# Shaping a nanobody against a LytTR family regulator

A histidine, next to a phenylalanine in a surface loop, marked this site on a LytTR family transcriptional regulator from Chitinophagaceae. A leucine and an aspartate lay on neighbouring loops. Every structure and binding change described here was predicted computationally, and none was observed experimentally.

Target sequence: MNLIHIPTNKGVKVVMPQNIIRIEASSSYCKVYFDNEYPLTVAKILHWFEEKLSDDFFYRIHRTHLVNRHFISEVSADYKLTLLNGEQFQVSKRKKNMFRSKVA

Starting nanobody: EVQLQASGGGLVQPGGSLRLSCAASGIISSINAVSWYRQAPGKQREVVATIMSSGTTYYQDSVEGRFTISRDMAKNTVYLQMNSLKPEDTAVYFCNARDLGGRGVEYWGQGTQVTVSS

Predicted complex (target, then binder):
């Protein structure tokens, strides 16, 4: 699996994508959430992460969210996701068709 | 390539305890997460607890404080200690192992029945 080089104000953080749970867009930045570390705030838009990360591993479920598919533990009939860490997210109506084709 | 054997289910009264075991064999070095799922009759399978290779654990809200997931790395076995059991915990319990760094391969064990009734 290819490493991702994330620019930060302290330099470049090199990350294994498998350690990323999800990425959340907020205003002009993203927060990158990890299994066993504090979240990382990055001055990049969500699309930047979509270009760097494999769409086989990371699914855009919402305008503001990318989720690591391998952390998804449950998907309800109405496309509410439960992650391995218990967090829950609703797949947006616009993303349901693409999401369905990837999880089938 | 990886085989999981779940055991330890049974019949127990409310308030009782059981310990489930999930023994892994085969090529297990790539496994990053082991989870217990349960499925009650007529319901969808749901995740109950997960232990990551990092040691981090996660629990469904309804079992937190009552269930404890742990592992014995020497025996390649993951346990689910279930205390203060309630009738709503009645289900078939399955263990699941995931390779989070590979092609996303999942492995499932056979189910073990847990029945909580007075």
């Amino acid at each position: 699996m290819n490493l991702i080089h994330i620019p930060t104000n302290k330099g470049v953080k090199v990350v294994m994508p498998q350690n990323i749970i999800r990425i959340e867009a907020s205003s002009s930045y993203c927060k990158v959430y990890f299994d066993n570390e504090y979240p990382l705030t990055v001055a990049k838009i969500l699309h930047w992460f979509e270009e760097k990360l494999s769409d086989d591993f990371f699914y855009r479920i919402h305008r503001t969210h990318l989720v690591n598919r391998h952390f998804i533990s449950e998907v309800s009939a109405d496309y509410k996701l439960t992650l391995l860490n218990g967090e829950q997210f609703q797949v947006s109506k616009r993303k349901k068709n693409m999401f369905r084709s990837k999880v089938a | 390539e990886v085989q999981l054997q779940a055991s330890g289910g049974g019949l127990v009264q409310p308030g009782g305890s059981l310990r489930l075991s999930c023994a892994a064999s085969g090529i297990i070095s790539s496994i990053n997460a082991v989870s217990w799922y349960r499925q009650a009759p007529g319901k969808q399978r749901e995740v109950v607890a997960t232990i990551m290779s990092s040691g981090t654990t996660y629990y469904q809200d309804s079992v937190e404080g009552r269930f404890t997931i742990s592992r014995d790395m020497a025996k390649n076995t993951v346990y689910l200690q279930m205390n203060s059991l309630k009738p709503e915990d009645t289900a078939v319990y399955f263990c699941n192992a995931r390779d989070l760094g590979g092609r996303g391969v999942e492995y499932w064990g056979q189910g073990t029945q847990v029945t909580v009734s007075s």

Residues are numbered sequentially along each chain, not by an antibody scheme. Every change was made in the binder, on the best design so far, called the reference.

At the start, the binder's CDR3 loop met the target's histidine loop: R98 hydrogen-bonded to the backbone of H70 and I72, and L100 packed against H70 and F71. In CDR2, S54 hydrogen-bonded to the target's D35, M52 lay against D35 and F71, and T50 and Y58 rested on L84. Framework residue V47 met the target's S73 and E74.

## Trial 1: T56L

With T56L present, the binder's hold was predicted to loosen. T56 in CDR2 had only grazed the target's D35 and N36, and the variant could not be placed reliably. Leucine may have been a poor neighbour for this polar edge.

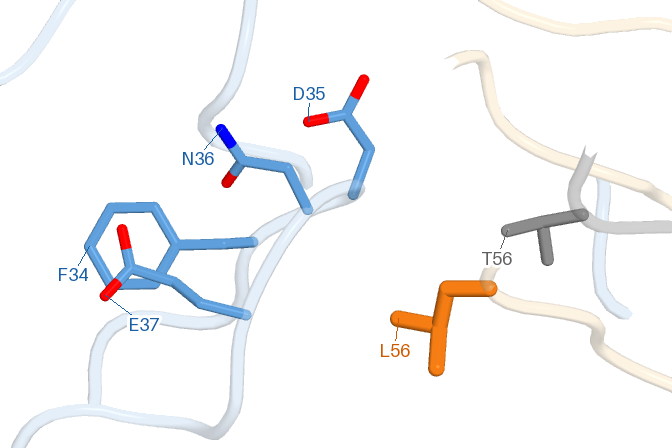
T56L near the target's D35 and N36, with the old side chain gray, the new one orange and target residues blue. Only one of the repeated predictions is pictured each time, with dashes for its possible hydrogen bonds; the discussion ignores those that don't recur across predictions.

## Trial 2: T56K and L100N

Given T56K and L100N, the variant was expected to fall short of the reference. Its position on the target was uncertain. Lysine might have suited the target's D35, but asparagine replaced a nonpolar contact with the rings of H70 and F71. Neither change could be blamed separately.

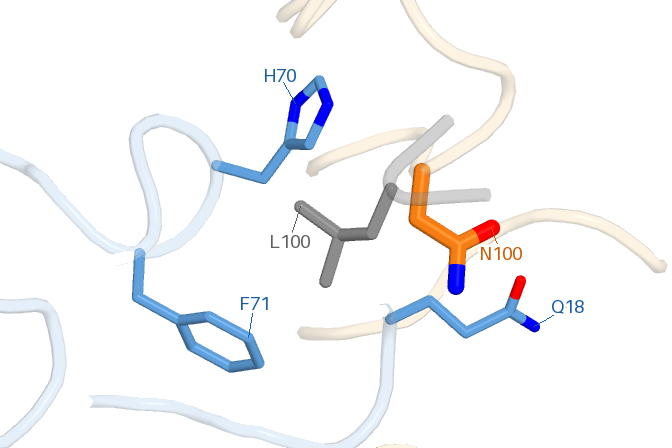
L100N beside the target's Q18, H70 and F71.

## Trial 3: S54N

My guess from the prediction was that S54N weakened binding. Serine had hydrogen-bonded to the target's D35, and no dependable pose emerged with asparagine. An amide can also donate a hydrogen bond, so size or geometry probably mattered.

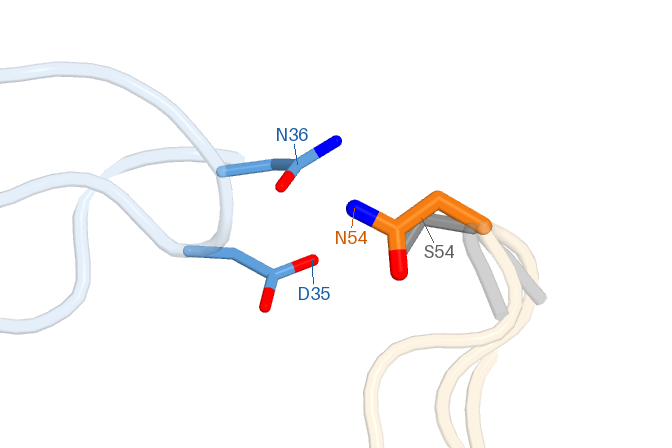
S54N, overlaid on the reference pose, near the target's D35 and N36.

## Trial 4: G104T

G104T appeared to have little effect on predicted binding, and was not kept. Glycine in CDR3 had brushed the target's H70, while threonine found no steady partner. Binder L100 lost its packing on the target's F71, but framework E46 also ceased to sit near the like-charged target E74, so the effects may have cancelled.

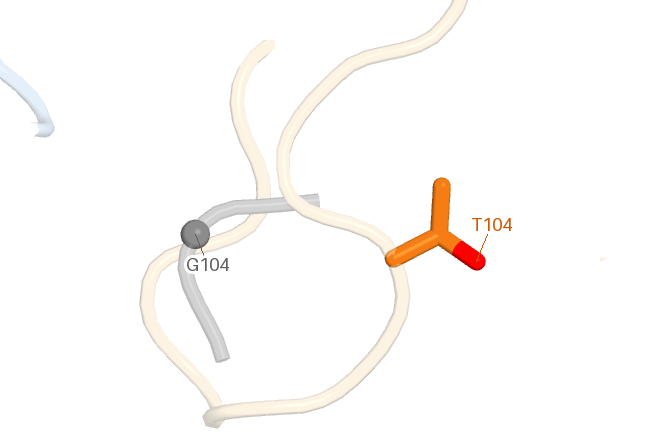
G104T, with the old binder laid onto the new pose and no target residue close enough to draw.

## Trial 5: R98L

The modelled grip of the R98L variant loosened, and its placement became doubtful. Arginine had bonded to the backbone of the target's H70 and I72 and packed on L84. A leucine side chain can pack but cannot donate hydrogen bonds, which plausibly explained the loss.

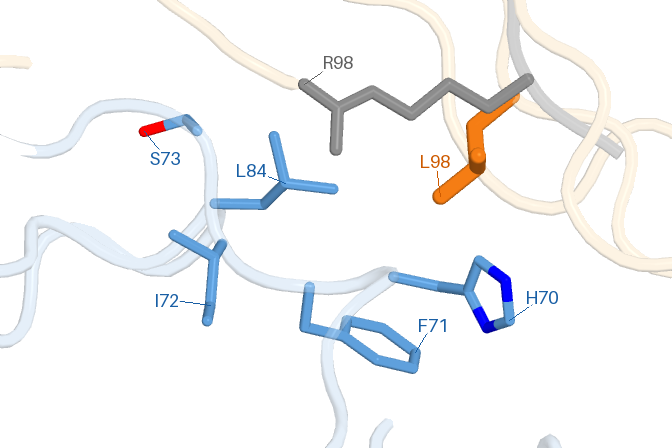
R98L among the target's H70, F71, I72 and L84.

## Trial 6: S54E and G101K

With S54E and G101K present, the predicted hold slackened. No binding mode could be trusted. Glutamate put a negative charge where serine had bonded to the target's D35, suggesting repulsion. Lysine also added bulk where glycine had skimmed the target's M1, Q18 and F57.

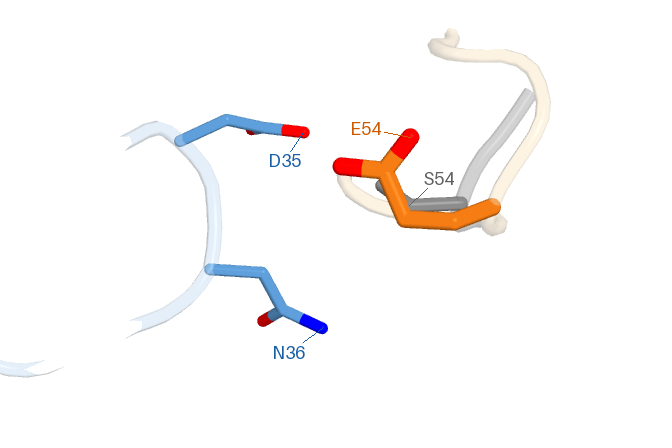
S54E, overlaid on the reference pose, near the target's D35 and N36.

## Trial 7: T56K, R98L and L100V

Given T56K, R98L and L100V, binding was expected to drop below that of the reference. The pose was unresolved. R98L had already been unfavorable alone, so this said little about lysine near the target's D35 or the shorter valine beside H70 and F71.

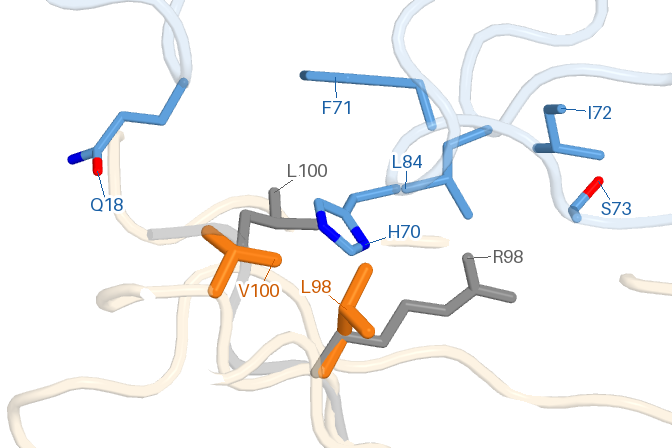
L100V and R98L, overlaid on the reference pose, by the target's H70, F71, I72 and L84.

## Trial 8: L100M

My reading of the prediction was that L100M strengthened binding, and the variant became the reference. Methionine packed on the target's H70 and F71 just as leucine had, so the contacts alone did not explain the gain. Its flexible, unbranched chain may have settled better against the rings.

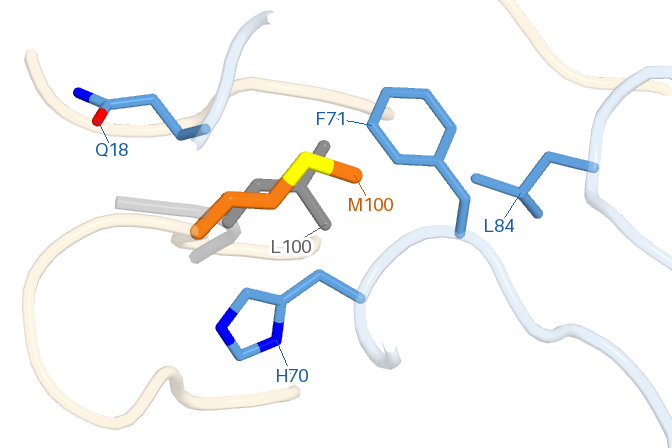
L100M beside the target's Q18, H70, F71 and L84.

## Trial 9: A33F, S54F and R98L

A33F, S54F and R98L appeared to impair predicted binding severely, leaving no credible pose. Gone were the side chains that hydrogen-bonded to the target's D35 and to the H70 and I72 backbone. A large ring also replaced CDR1's A33, which had lain just within reach of the target's L84.

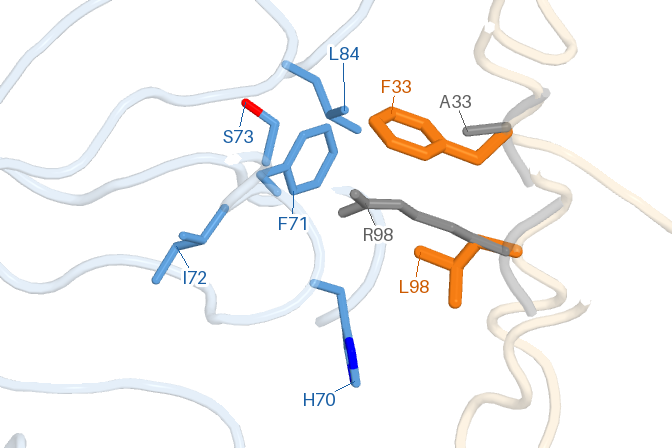
R98L and A33F, overlaid on the reference pose, near the target's H70, I72 and L84.

## Trial 10: S35Y, S54N and G104Q

The computed grip of the S35Y, S54N and G104Q variant loosened greatly. It had no well-defined placement. S54N had been costly alone, and the other changes enlarged residues that had lightly touched the target's L84 and H70, respectively. Crowding was possible but not established.

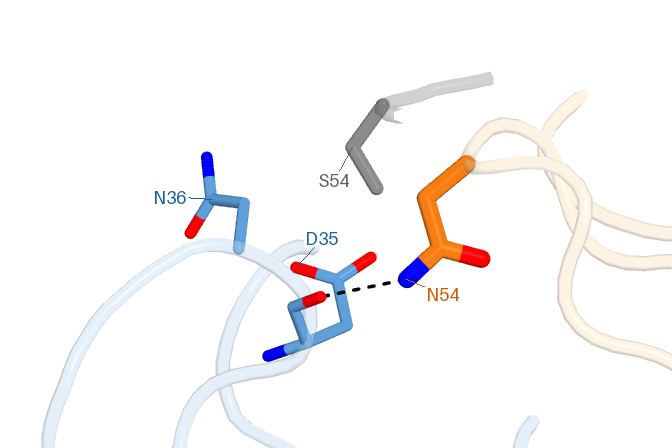
S54N beside the target's D35 and N36.

## Trial 11: Y58F and G104P

With Y58F and G104P present, the hold was predicted to weaken. The binder adopted a different pose: Y58 had packed on the target's L84 and N85, whereas F58 met V75, S76, Y79, V103 and A104. Proline packed on the target's H70 and F71. Either the missing hydroxyl or a stiffer CDR3 could have prompted the shift.

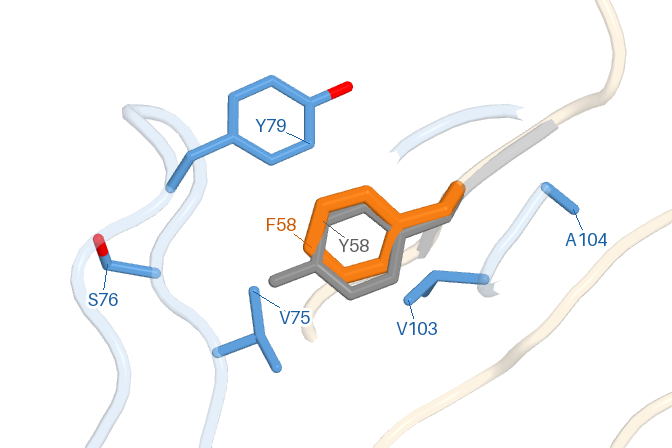
Y58F, with the old binder laid onto the new pose, near the target's V75, S76, Y79, V103 and A104.

## Trial 12: M52R

Given M52R, the variant was expected to fall far short of the reference. Methionine had packed against the target's D35 and F71, and the arginine variant could not be positioned with confidence. Although a nearby aspartate might seem to invite a positive charge, this spot probably needed nonpolar packing.

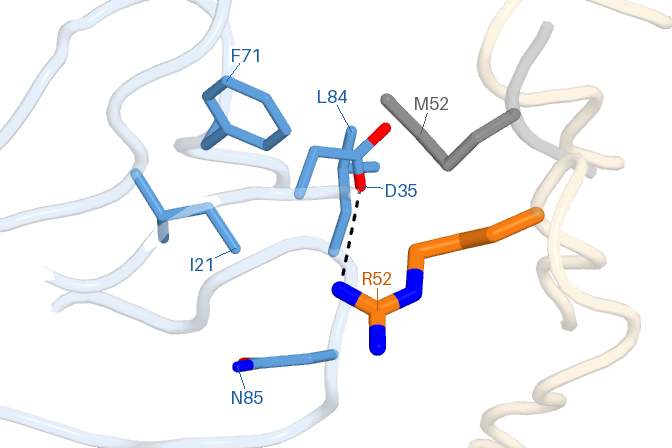
M52R among the target's I21, D35, F71, L84 and N85.

## Trial 13: S54T, R98Y and R103M

My guess from the prediction was that S54T, R98Y and R103M weakened binding considerably. The pose was unreliable. Threonine kept a hydroxyl for the target's D35 but added a branch, and tyrosine was unlikely to reproduce arginine's backbone bonds. Binder R103 had been only marginally involved, near the target's F57, R69 and H70.

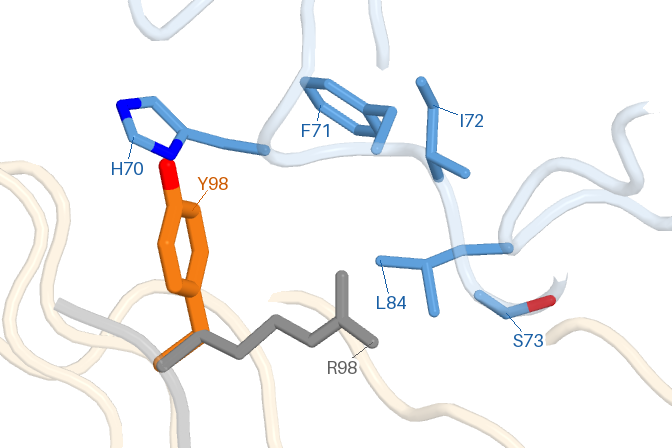
R98Y, overlaid on the reference pose, by the target's H70, F71, I72 and L84.

## Trial 14: Y58T, R98G and G102S

Y58T, R98G and G102S appeared to damage predicted binding badly, and no clear pose remained. Glycine removed the side chain that bonded to the target's H70 and I72, while threonine replaced the ring on L84 and N85. Binder G102 had made only glancing contacts. Losing arginine was a likely contributor, though it was not isolated here.

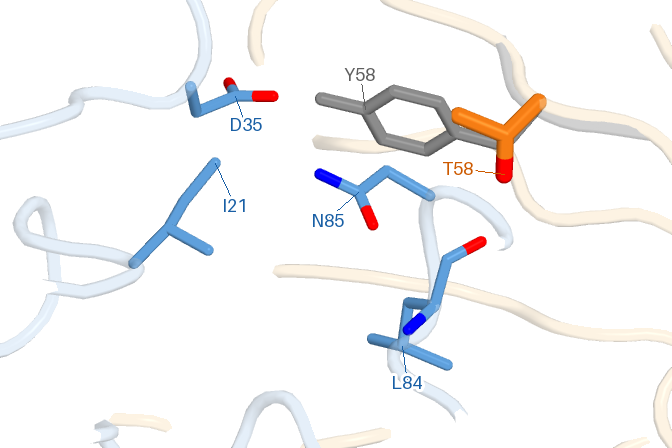
Y58T, overlaid on the reference pose, near the target's I21, D35, L84 and N85.

## Trial 15: S53R, Y58S and G104F

The modelled grip of the S53R, Y58S and G104F variant tightened, making it the reference. Where glycine had merely brushed the target's H70, F104 packed on M1, Q18, F57 and H70. S58 hydrogen-bonded to the backbone of the target's L84 and kept contact with N85. R53 just reached the target's D35, where serine had lacked a steady partner.

Elsewhere, binder A33 packed on the target's L84 and framework Y37 bonded to the S73 backbone, while V47 packed on E74 but lost its backbone bond there. Both the new aromatic packing and the serine's bond could have helped, but the trial did not separate them.

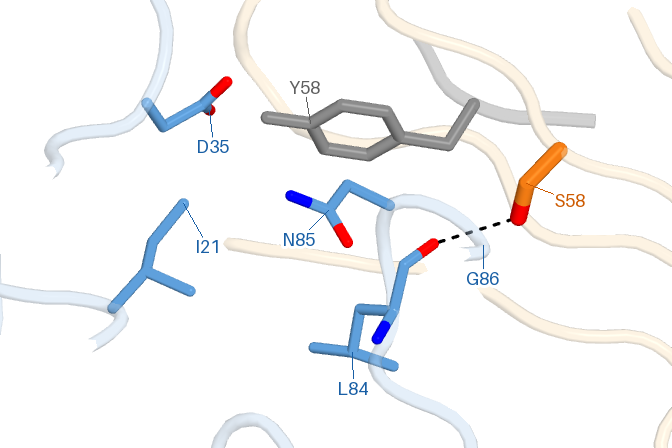
Y58S beside the target's D35, L84, N85 and G86.

## Trial 16: R98K, M100L and F104G

With R98K, M100L and F104G present, the predicted hold became much looser. The complex was poorly defined. Two changes reversed adopted ones beside the target's H70. Lysine kept arginine's charge but lacked the broad guanidinium group suited to bridging the H70 and I72 backbone.

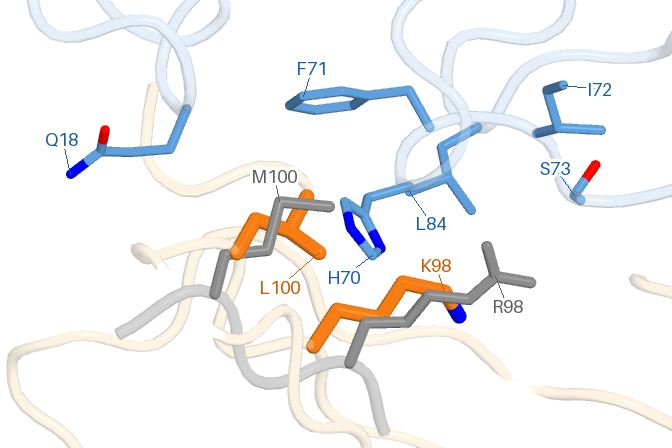
M100L and R98K near the target's H70, F71, I72 and L84.

## Trial 17: F104I

Given F104I, the variant was expected to trail the reference. Phenylalanine had covered the target's M1, Q18, F57 and H70, but isoleucine scarcely reached H70. Binder D99 gained a backbone bond to H70 and V105 packed on R69 and H70, while R98 lost its bond to H70. Hydrophobicity alone seemed insufficient, and the ring's reach and flat shape probably counted.

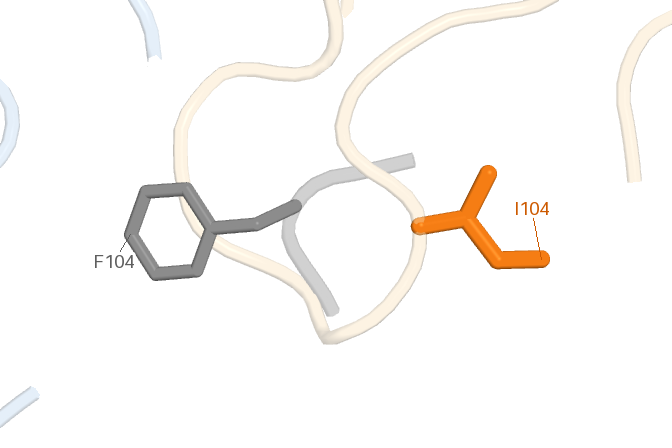
F104I, with the old binder laid onto the new pose and no target residue close enough to draw.

## Trial 18: T56S and F104G

I took from the prediction that T56S and F104G weakened binding sharply. G104 made a backbone hydrogen bond to the target's H70, but the ring's packing was gone. S56 still grazed the target's D35, though no longer N85. Considering F104I, the missing ring was the likelier cause.

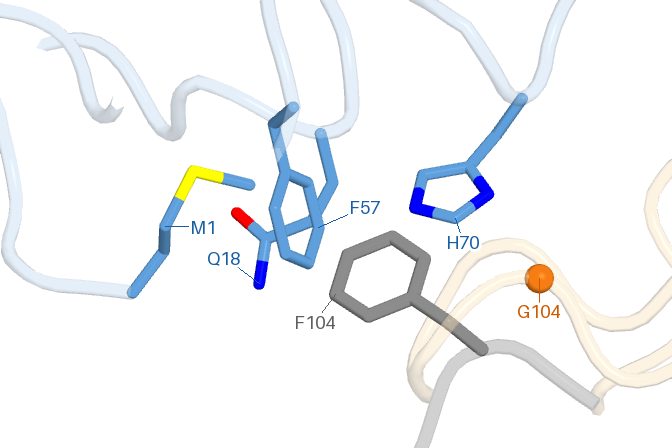
F104G beside the target's M1, Q18, F57 and H70.

## Trial 19: N32Y and V105A

N32Y and V105A appeared to improve predicted binding, and both were kept. In CDR1, N32 had hardly touched the target's F71, whereas Y32 packed on F71 and L84 and hydrogen-bonded to the H70 backbone. Meanwhile, binder M100 lost its packing on H70 and F71. Neither residue at binder position 105 made steady contact, so tyrosine was the more plausible contributor, although it was not tested alone.

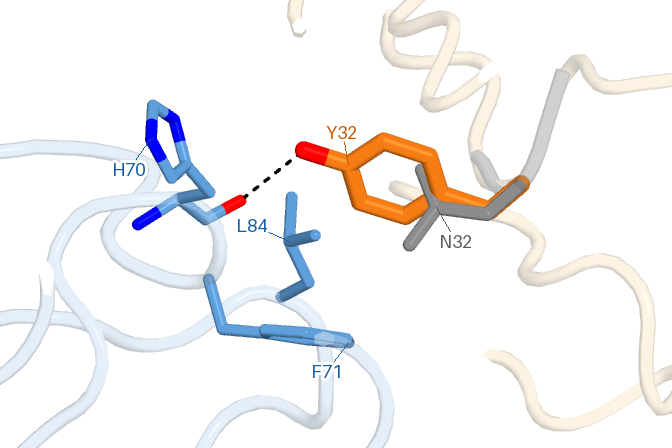
N32Y among the target's H70, F71 and L84.

## The best design

The design from trial 19 was the best overall, carrying N32Y, S53R, Y58S, L100M, G104F and V105A. It had a confidently modelled interface and was predicted to bind far better than the starting nanobody.

Final nanobody: EVQLQASGGGLVQPGGSLRLSCAASGIISSIYAVSWYRQAPGKQREVVATIMRSGTTSYQDSVEGRFTISRDMAKNTVYLQMNSLKPEDTAVYFCNARDMGGRFAEYWGQGTQVTVSS

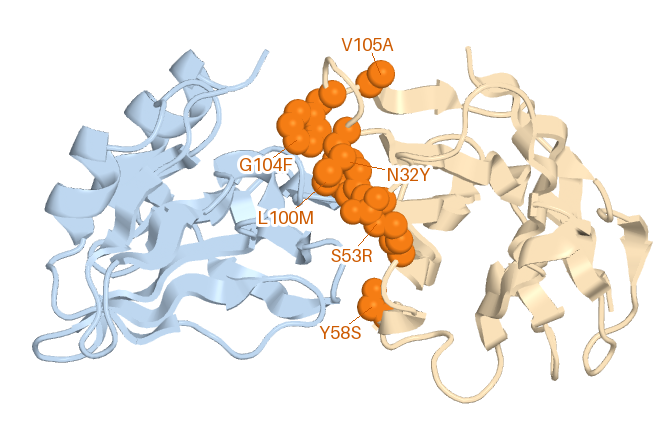
The whole final complex, with the target pale blue, the binder pale orange and side chains that differ from the start as orange spheres.

## What this target wants from a binder

The predictions favored a binder that hydrogen-bonded to the target's backbone and packed around H70, F71 and L84. Arginine at binder position 98 bridged the H70 and I72 backbone, and every variant lacking it fared worse. Phenylalanine at 104 covered the target's Q18, F57 and H70, while tyrosine at 32 combined a backbone bond with packing on F71 and L84.

In CDR2, the favored residues were a nonpolar methionine at 52, a small serine at 54 for the target's D35, and, as part of a combined change, serine at 58 for the L84 backbone. Binder A33 and T50 added packing on L84, and framework Y37 and V47 held the target's strand at S73 and E74. Methionine at binder position 100 was preferred to leucine when tested alone, although its contacts did not persist.

The predictions argued against replacing binder R98, enlarging S54, putting arginine at 52 or leucine at 56, and giving up the ring at 104.